# Designing a nanobody against an acyl-CoA thioesterase

The target is an acyl-CoA thioesterase from Rhodocyclales.

Target sequence: MTLLPAVPVEIRELVLPMLANHHGTLFAGQGLQLMAKVAFMAARSLANCEVVMAGASAIDFLSPIPIGHVLTLRGQVVRVGRSSMTVQVTGLSEKAGSPATEVLGGTFEMVAIDADGRPCPIALP

Starting nanobody, numbered sequentially along its chain: EVKLVESGGGLVQPGGSLRLSCAASGSVSSYEFIGWYRQTPGKQRDLVADIESNGRTIYGDSVKGRFTISRDNTKNTVYLQMNSLKPEDTAVYYCYGYKRGSSPYWGQGTQVTVSS

Structure prediction before any mutation:
């Protein structure tokens, strides 16, 4: 029996020059923004309420991500409280013909809120 | 193969105490967090408590002040000390744990019954 039946959320991003620094690698801030987007989407998908980010921790940029790579970000809800969720985000970078490698990650704390801005209880199946 | 094995459940009178144990295969310190959920018949599952790799603990509102989670890294075991038990604490208690890059791991559950 799966007690946290959240489906992982993925997005893929081609690293284009407009997302990169002058050294030809993804700006760290862009990587963080993409992780936050994935965390938001994963949390909203589980909660079926609006969500807000309460915090982020364990943010790692493990390797530079060159222009031309495809960055795949996966967000998974890994802990659920009454109205809070912990989302683990991992990012893999790959170039055609090479194995994908983990290049970034982070942990995001998300809170479900109702239309009045109050905490919204999360129903687990 | 990751295994989480619960023990210590049983029948207890209101006001009583129990200690649950969760033996983790491999190193318990490798878990980003490890702890307990419970499921009451006819109700949704609730997070009871967990402990993070840095030692930080989180408790559900209904158990704060009565339950204490702890970790023994040398025995690779997580404990849940449950004091001042109430009939509302009757549930199946599941150990769960998360390692980075995986889905959460779950034990088989142990029944705790609080009744006269």
């Amino acid at each position: 029996m799966t007690l946290l039946p959240a489906v992982p959320v993925e997005i893929r991003e081609l690293v284009l020059p407009m997302l990169a620094n002058h050294h030809g690698t993804l700006f760290a801030g862009q990587g963080l923004q993409l992780m936050a987007k994935v965390a938001f989407m994963a949390a909203r998908s589980l909660a079926n309420c609006e969500v807000v980010m309460a915090g982020a921790s364990a943010i790692d940029f493990l390797s530079p991500i060159p222009i031309g790579h495809v960055l795949t970000l996966r967000g998974q809800v890994v802990r659920v409280g009454r109205s809070s969720m912990t989302v683990q985000v991992t990012g893999l970078s790959e170039k055609a013909g090479s194995p994908a490698t983990e290049v970034l990650g982070g942990t995001f704390e998300m809170v479900a809120i109702d239309a009045d801005g109050r905490p919204c209880p999360i129903a687990l199946p | 193969e990751v295994k989480l094995v619960e023990s210590g459940g049983g029948l207890v009178q209101p006001g009583g105490s129990l200690r649950l144990s969760c033996a983790a295969s491999g190193s318990v310190s490798s878990y980003e967090f490890i702890g307990w959920y419970r499921q009451t018949p006819g109700k949704q599952r609730d997070l009871v408590a967990d402990i993070e790799s840095n030692g930080r603990t989180i408790y559900g509102d209904s158990v704060k002040g009565r339950f204490t989670i702890s970790r023994d890294n040398t025995k690779n075991t997580v404990y849940l000390q449950m004091n001042s038990l109430k009939p509302e604490d009757t549930a199946v208690y599941y150990c769960y744990g998360y390692k980075r890059g995986s889905s959460p791991y779950w034990g088989q559950g142990t029944q705790v019954t609080v009744s006269s």

All structures and binding effects here are computed rather than measured, and may be mistaken.

## 1. Positions 33 and 50

If we change the nanobody's phenylalanine 33 to aspartate and aspartate 50 to glutamate, is it a stronger or weaker binder? Much weaker, by prediction.

At the start, Phe33 in CDR1 rests against target Val78 and Arg79, while Asp50 in CDR2 forms a salt bridge with that arginine. The variant cannot be placed reliably. A charge beside greasy Val78 may be costly, or the longer acid may fit poorly. The starting sequence remains the working design.

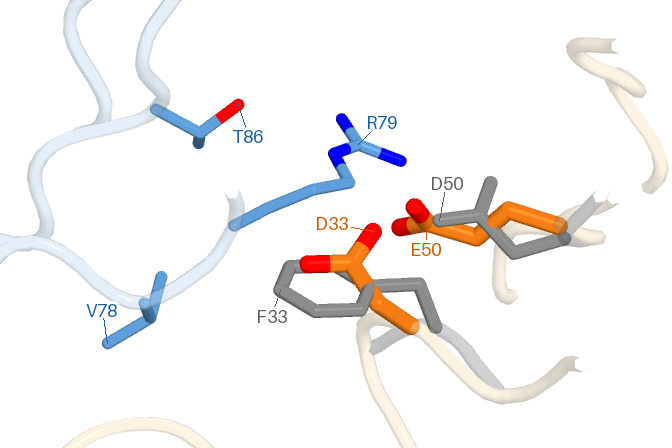
Phenylalanine 33 to aspartate and aspartate 50 to glutamate, overlaid on the earlier pose, with old side chains gray, new ones orange, and target Val78, Arg79 and Thr86 blue. Dashes in these pictures mark polar contacts in a single prediction; the discussion ignores those that don't recur across predictions.

## 2. Positions 33 and 103

Is phenylalanine 33 to isoleucine, with serine 103 to aspartate, an upgrade for binding? Yes, a predicted upgrade.

Ile33 keeps the contacts with target Val78 and Arg79. In CDR3, Ser103 only grazes target Gln76, whereas Asp103 forms a salt bridge with target Arg74. The binder's Tyr37, Tyr96 and Tyr98 also gain packing. Adding a charge pair while preserving nonpolar contact plausibly explains the gain, and both changes enter the working design.

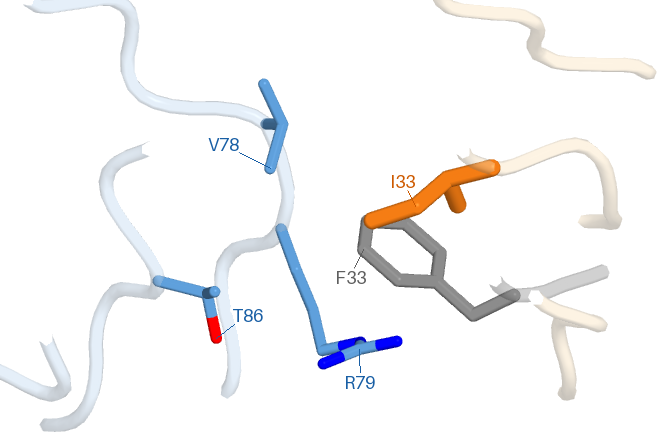
Phenylalanine 33 to isoleucine, beside target Val78, Arg79 and Thr86.

## 3. Positions 52 and 100

Briefly, what do glutamate 52 to lysine and arginine 100 to serine do to binding? They impair it severely in the model.

The working design pairs Glu52 with target Arg79 and Arg100 with target Glu102. Lysine would face a like charge, and serine is short and neutral. Both salt bridges are presumably lost, and no dependable pose emerges.

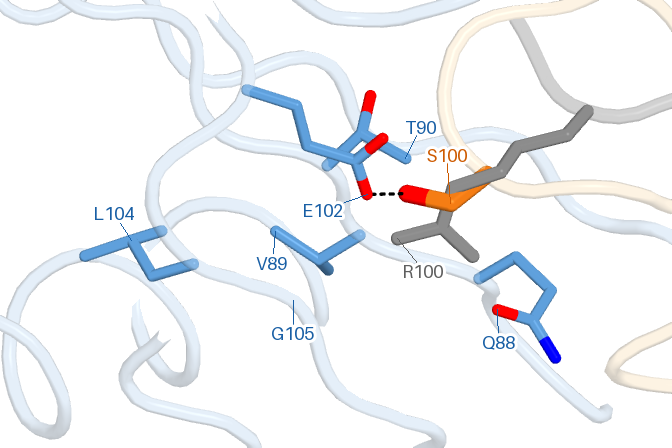
Arginine 100 to serine, near target Thr90 and Glu102.

## 4. Positions 50 and 100

Is aspartate 50 to glutamate, with arginine 100 to methionine, enhancing, neutral or detrimental? Strongly detrimental to computed affinity.

The binding geometry becomes uncertain. Methionine might imitate arginine's packing against target Thr90, but cannot pair with target Glu102. Glu50 keeps its charge, though its extra length may disturb the bridge to target Arg79.

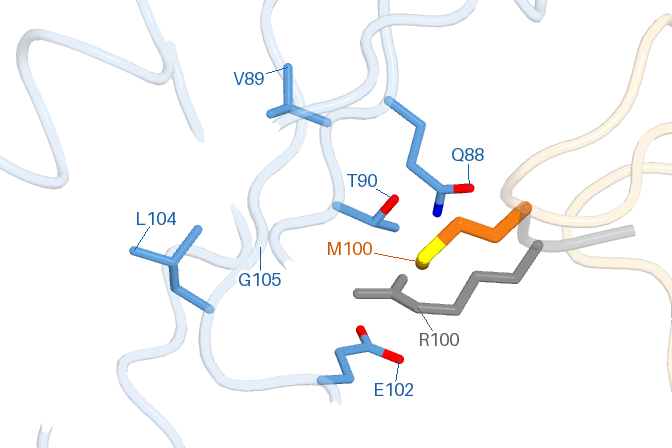
Arginine 100 to methionine, overlaid on the earlier pose near target Thr90 and Glu102.

## 5. Positions 100 and 103

In your view, is arginine 100 to threonine, with aspartate 103 to glutamate, a gain or a loss? Seemingly a large loss in predicted binding.

Thr100 merely brushes target Gln88 and Thr90, leaving the target's Glu102 without its partner. Glu103 stays acidic yet loses the bridge to target Arg74, suggesting that length matters as well as charge.

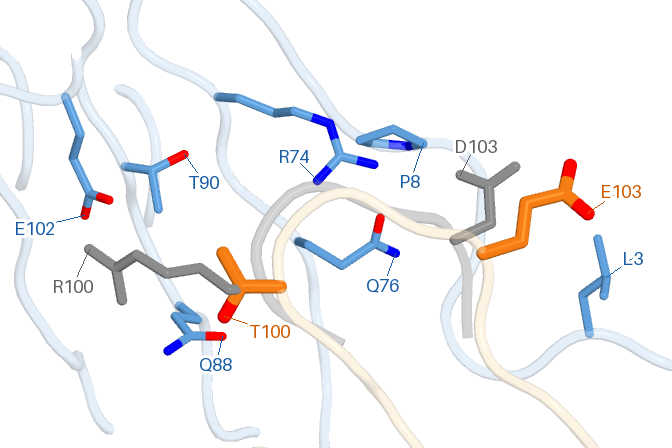
Arginine 100 to threonine and aspartate 103 to glutamate, near target Arg74, Thr90 and Glu102.

## 6. Positions 33 and 105

Would isoleucine 33 to threonine and tyrosine 105 to isoleucine make a stronger or weaker binder? Weaker, the model says.

The smaller, more polar Thr33 keeps target Val78 but loses Arg79, and binder Tyr98 loses its hydrogen bond to target Gln88. Position 105 makes no lasting contact either way, so poorer packing at 33 is a likely cause, though an indirect effect from 105 remains possible.

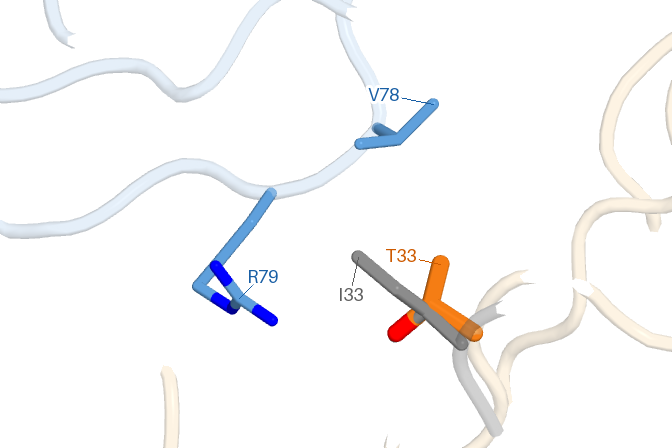
Isoleucine 33 to threonine, beside target Val78 and Arg79.

## 7. Positions 98 and 101

Is tyrosine 98 to phenylalanine, with glycine 101 to glutamate, an upgrade over the working design? No, it is a steep predicted downgrade.

Tyr98 lies against target Gln76, Val78 and Gln88, hydrogen bonding to the last, while Gly101 skims target Arg74. The variant has no convincing placement. Phenylalanine removes only a hydroxyl, whereas replacing glycine could strain or crowd the loop, but the two effects cannot be separated.

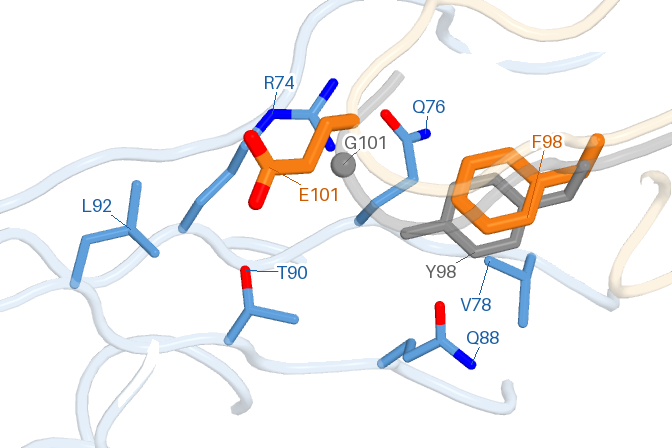
Tyrosine 98 to phenylalanine and glycine 101 to glutamate, near target Arg74, Gln76, Val78 and Gln88.

## 8. Positions 32 and 98

In short, how do glutamate 32 to leucine and tyrosine 98 to histidine affect binding? They have essentially no predicted effect.

Leu32 packs against target Gln88 where glutamate forms a hydrogen bond. His98 retains target Val78 but gives up Gln76 and Gln88. A gain may offset a loss, or both changes may be harmless. Neither is carried forward.

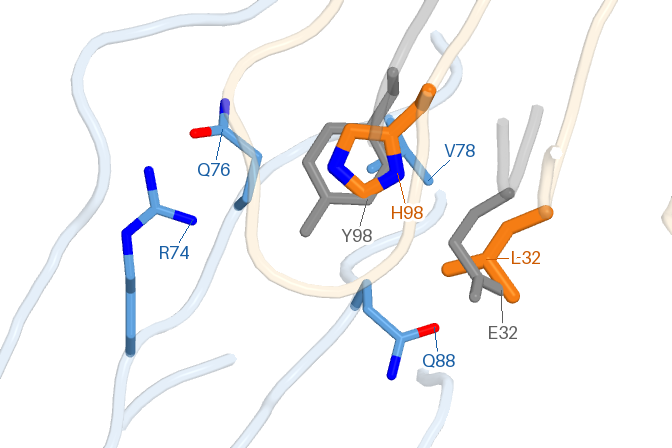
Tyrosine 98 to histidine and glutamate 32 to leucine, near target Gln76, Val78 and Gln88.

## 9. Positions 52 and 96

How would you classify glutamate 52 to lysine with tyrosine 96 to arginine: enhancing, neutral or detrimental? Highly detrimental to modelled affinity.

Lys52 again replaces a partner of target Arg79 with a like charge. Tyr96 touches target Leu4 and Val78 and hydrogen bonds to the valine's backbone, a largely nonpolar setting that probably suits arginine poorly. No trustworthy complex results.

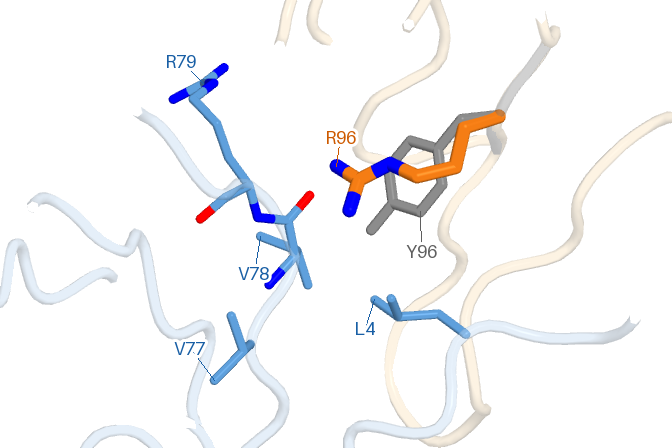
Tyrosine 96 to arginine, overlaid on the earlier pose near target Leu4 and Val78.

## 10. Positions 32 and 98

Would you call glutamate 32 to valine, with tyrosine 98 to arginine, a gain or a loss? Apparently a heavy loss in computed binding.

Both original residues hydrogen bond to target Gln88, and the variant's pose is unresolved. Since variant 8 tolerates losing those bonds, suspicion falls on placing a flexible, charged arginine where a ring covers target Val78.

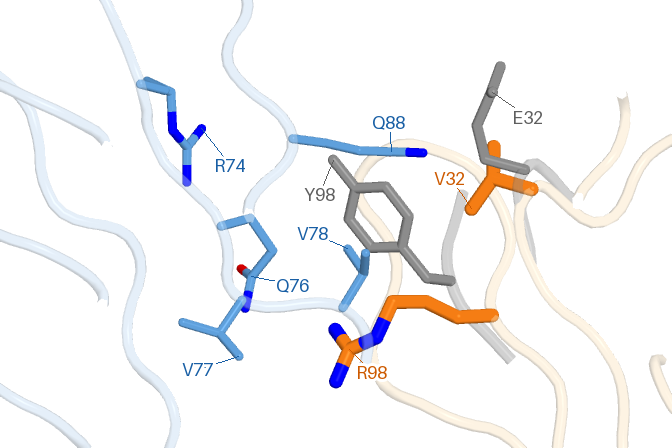
Tyrosine 98 to arginine and glutamate 32 to valine, near target Gln76, Val78 and Gln88.

## 11. Positions 32 and 58

If we change glutamate 32 to isoleucine and isoleucine 58 to valine, is the binder stronger or weaker? It is predicted to be much stronger.

Ile32 trades the hydrogen bond to target Gln88 for packing, and the smaller Val58 still touches target Arg79. Framework Tyr37 shifts from target Leu124 to Leu3 and Leu4, and binder Gln44 gains a hydrogen bond to the backbone of target Ile122. Removing a partly buried charge may help, although neither change is tested alone. Both join the working design.

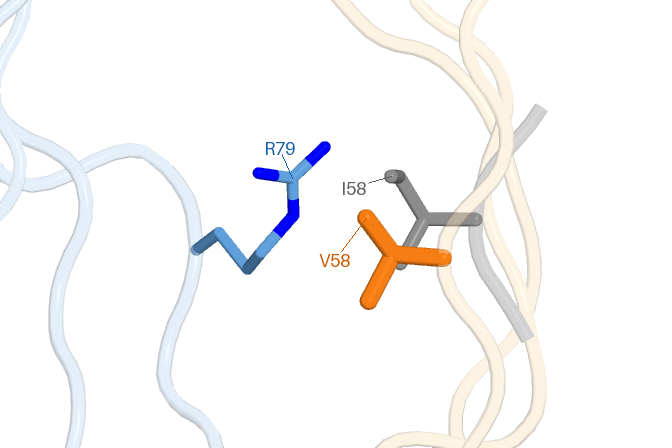
Isoleucine 58 to valine, beside target Arg79.

## 12. Positions 33 and 58

Is isoleucine 33 to phenylalanine, with valine 58 to tryptophan, an upgrade? No, a major downgrade in expected binding.

Phe33 keeps target Val78 and Arg79 and adds Thr86, but Trp58 hardly meets the arginine that valine packs against. CDR3 gains some contacts while losing packing with target Gln76 and Thr90. Two bulky rings may crowd the site, though the contacts alone do not explain so large a drop.

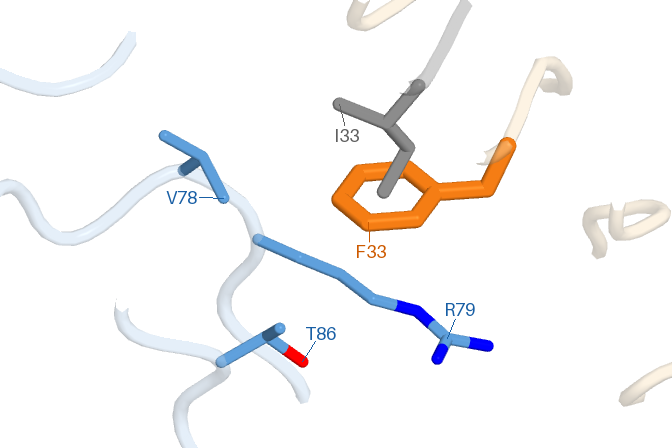
Isoleucine 33 to phenylalanine, beside target Val78, Arg79 and Thr86.

## 13. Positions 52 and 98

Briefly, what becomes of binding with glutamate 52 to arginine and tyrosine 98 to leucine? The prediction has it badly impaired.

Arg52 would turn a salt bridge with target Arg79 into repulsion, and Leu98 lacks the flat ring that spans target Gln76, Val78 and Gln88. Either could explain why the model cannot settle on a pose.

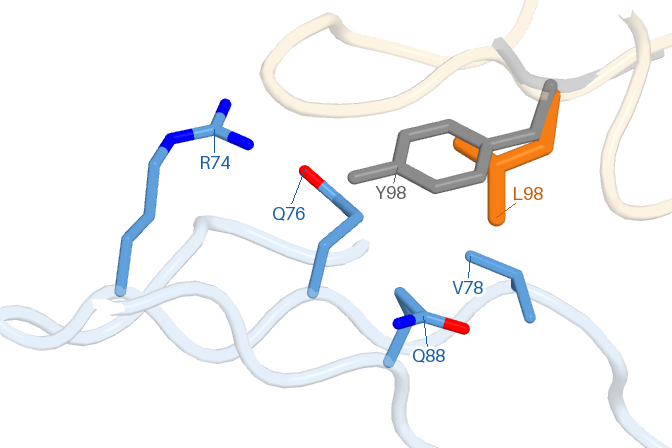
Tyrosine 98 to leucine, overlaid on the earlier pose near target Gln76, Val78 and Gln88.

## 14. Positions 31 and 96

Is tyrosine 31 to phenylalanine, with tyrosine 96 to leucine, enhancing, neutral or detrimental? Enhancing, for predicted affinity.

Leu96 lets go of target Val78 but keeps Leu3 and Leu4, natural neighbours for an aliphatic side chain. Binder Tyr98 now reaches target Leu4 instead of Gln88, and new backbone hydrogen bonds link binder Arg45 to target Leu124 and binder Gly101 to target Arg74. Leucine may let the surfaces settle together, though position 31, without steady contact before or after, could act indirectly. Both changes are kept.

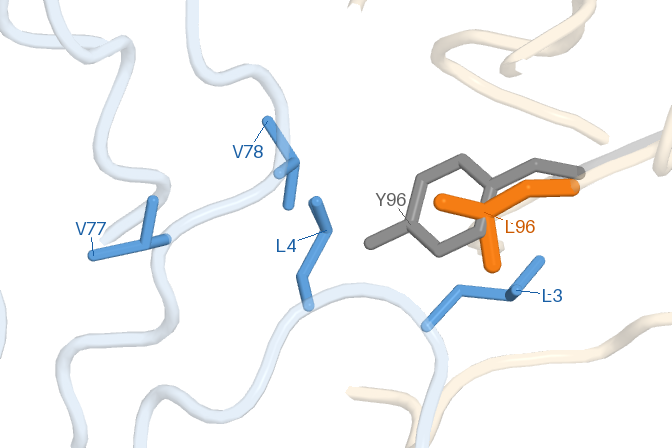
Tyrosine 96 to leucine, near target Leu3, Leu4 and Val78.

## 15. Positions 56 and 103

Do you see arginine 56 to isoleucine, with aspartate 103 to serine, as a gain or a loss? It looks like a large loss in modelled binding.

Ile56 removes a positive charge near target Arg79 but makes no stable contact itself. Ser103 gives up the salt bridge to target Arg74, which probably outweighs any relief from repulsion.

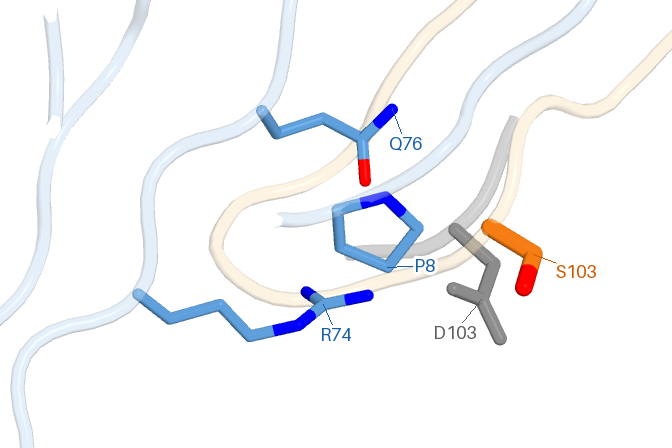
Aspartate 103 to serine, near target Pro8, Arg74 and Gln76.

## 16. Positions 50 and 98

Would aspartate 50 to asparagine and tyrosine 98 to arginine give a stronger or weaker binder? Far weaker, as computed.

Neutral Asn50 loses the bridge to target Arg79. The nanobody adopts a different pose, with Arg98 meeting target Leu46 and Asn48 instead of tyrosine's partners Leu4, Gln76 and Val78. These new contacts probably reflect disruption of the original fit.

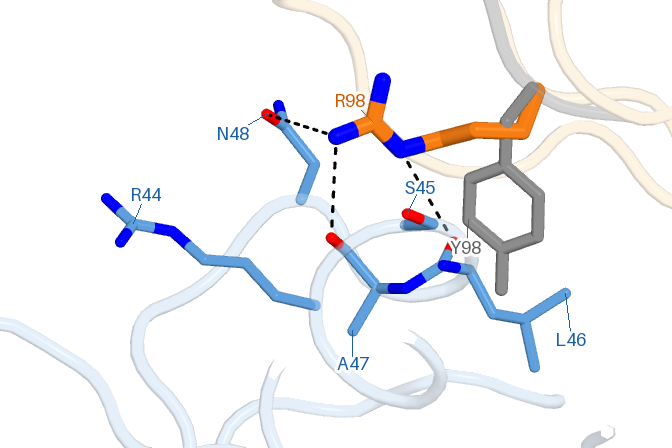
Tyrosine 98 to arginine, with the old binder overlaid on the new pose near target Leu46 and Asn48.

## 17. Positions 52 and 102

Is glutamate 52 to phenylalanine, with serine 102 to aspartate, an upgrade? No, it is a sharp predicted downgrade.

Phe52 cannot supply the salt bridge to target Arg79, and no reliable pose is found. The binder's Ser102 only lightly touches target Arg74 and Gln76, so the missing acid at 52 is the likelier cause, though Asp102 may contribute.

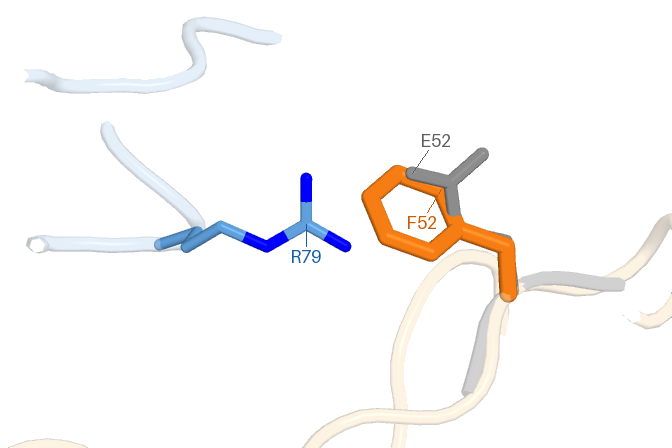
Glutamate 52 to phenylalanine, overlaid on the earlier pose beside target Arg79.

## What the predictions favor

The best design is variant 14, predicted to bind far better than the start. It carries Phe31, Ile32, Ile33, Val58, Leu96 and Asp103.

Final sequence: EVKLVESGGGLVQPGGSLRLSCAASGSVSSFIIIGWYRQTPGKQRDLVADIESNGRTVYGDSVKGRFTISRDNTKNTVYLQMNSLKPEDTAVYYCLGYKRGSDPYWGQGTQVTVSS

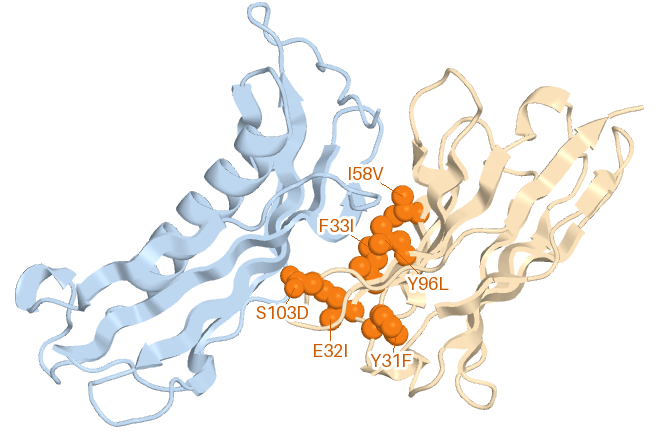
The final complex, with the target pale blue, the binder pale orange and side chains that differ from the start as orange spheres.

The predictions favor matched charges around a nonpolar centre. The binder's Asp50 and Glu52 pair with target Arg79, its Asp103 with target Arg74, and its Arg100 with target Asp60 and Glu102. Every variant that removes, reverses or lengthens one of these charged side chains fares much worse.

For packing, they favor aliphatic residues at binder positions 32, 33 and 58, against target Gln88, Val78 and Arg79, and a ring at 98 over target Val78. Binder Leu96 and framework Tyr37, Arg45, Tyr94 and Trp106 gather around target Leu3, Leu4 and Leu124.

They argue against polar residues at 33, bulky rings at 33 and 58 together, arginine at 96 or 98, and glutamate in place of Gly101. Because the changes come in pairs, each preference at a single position remains an inference.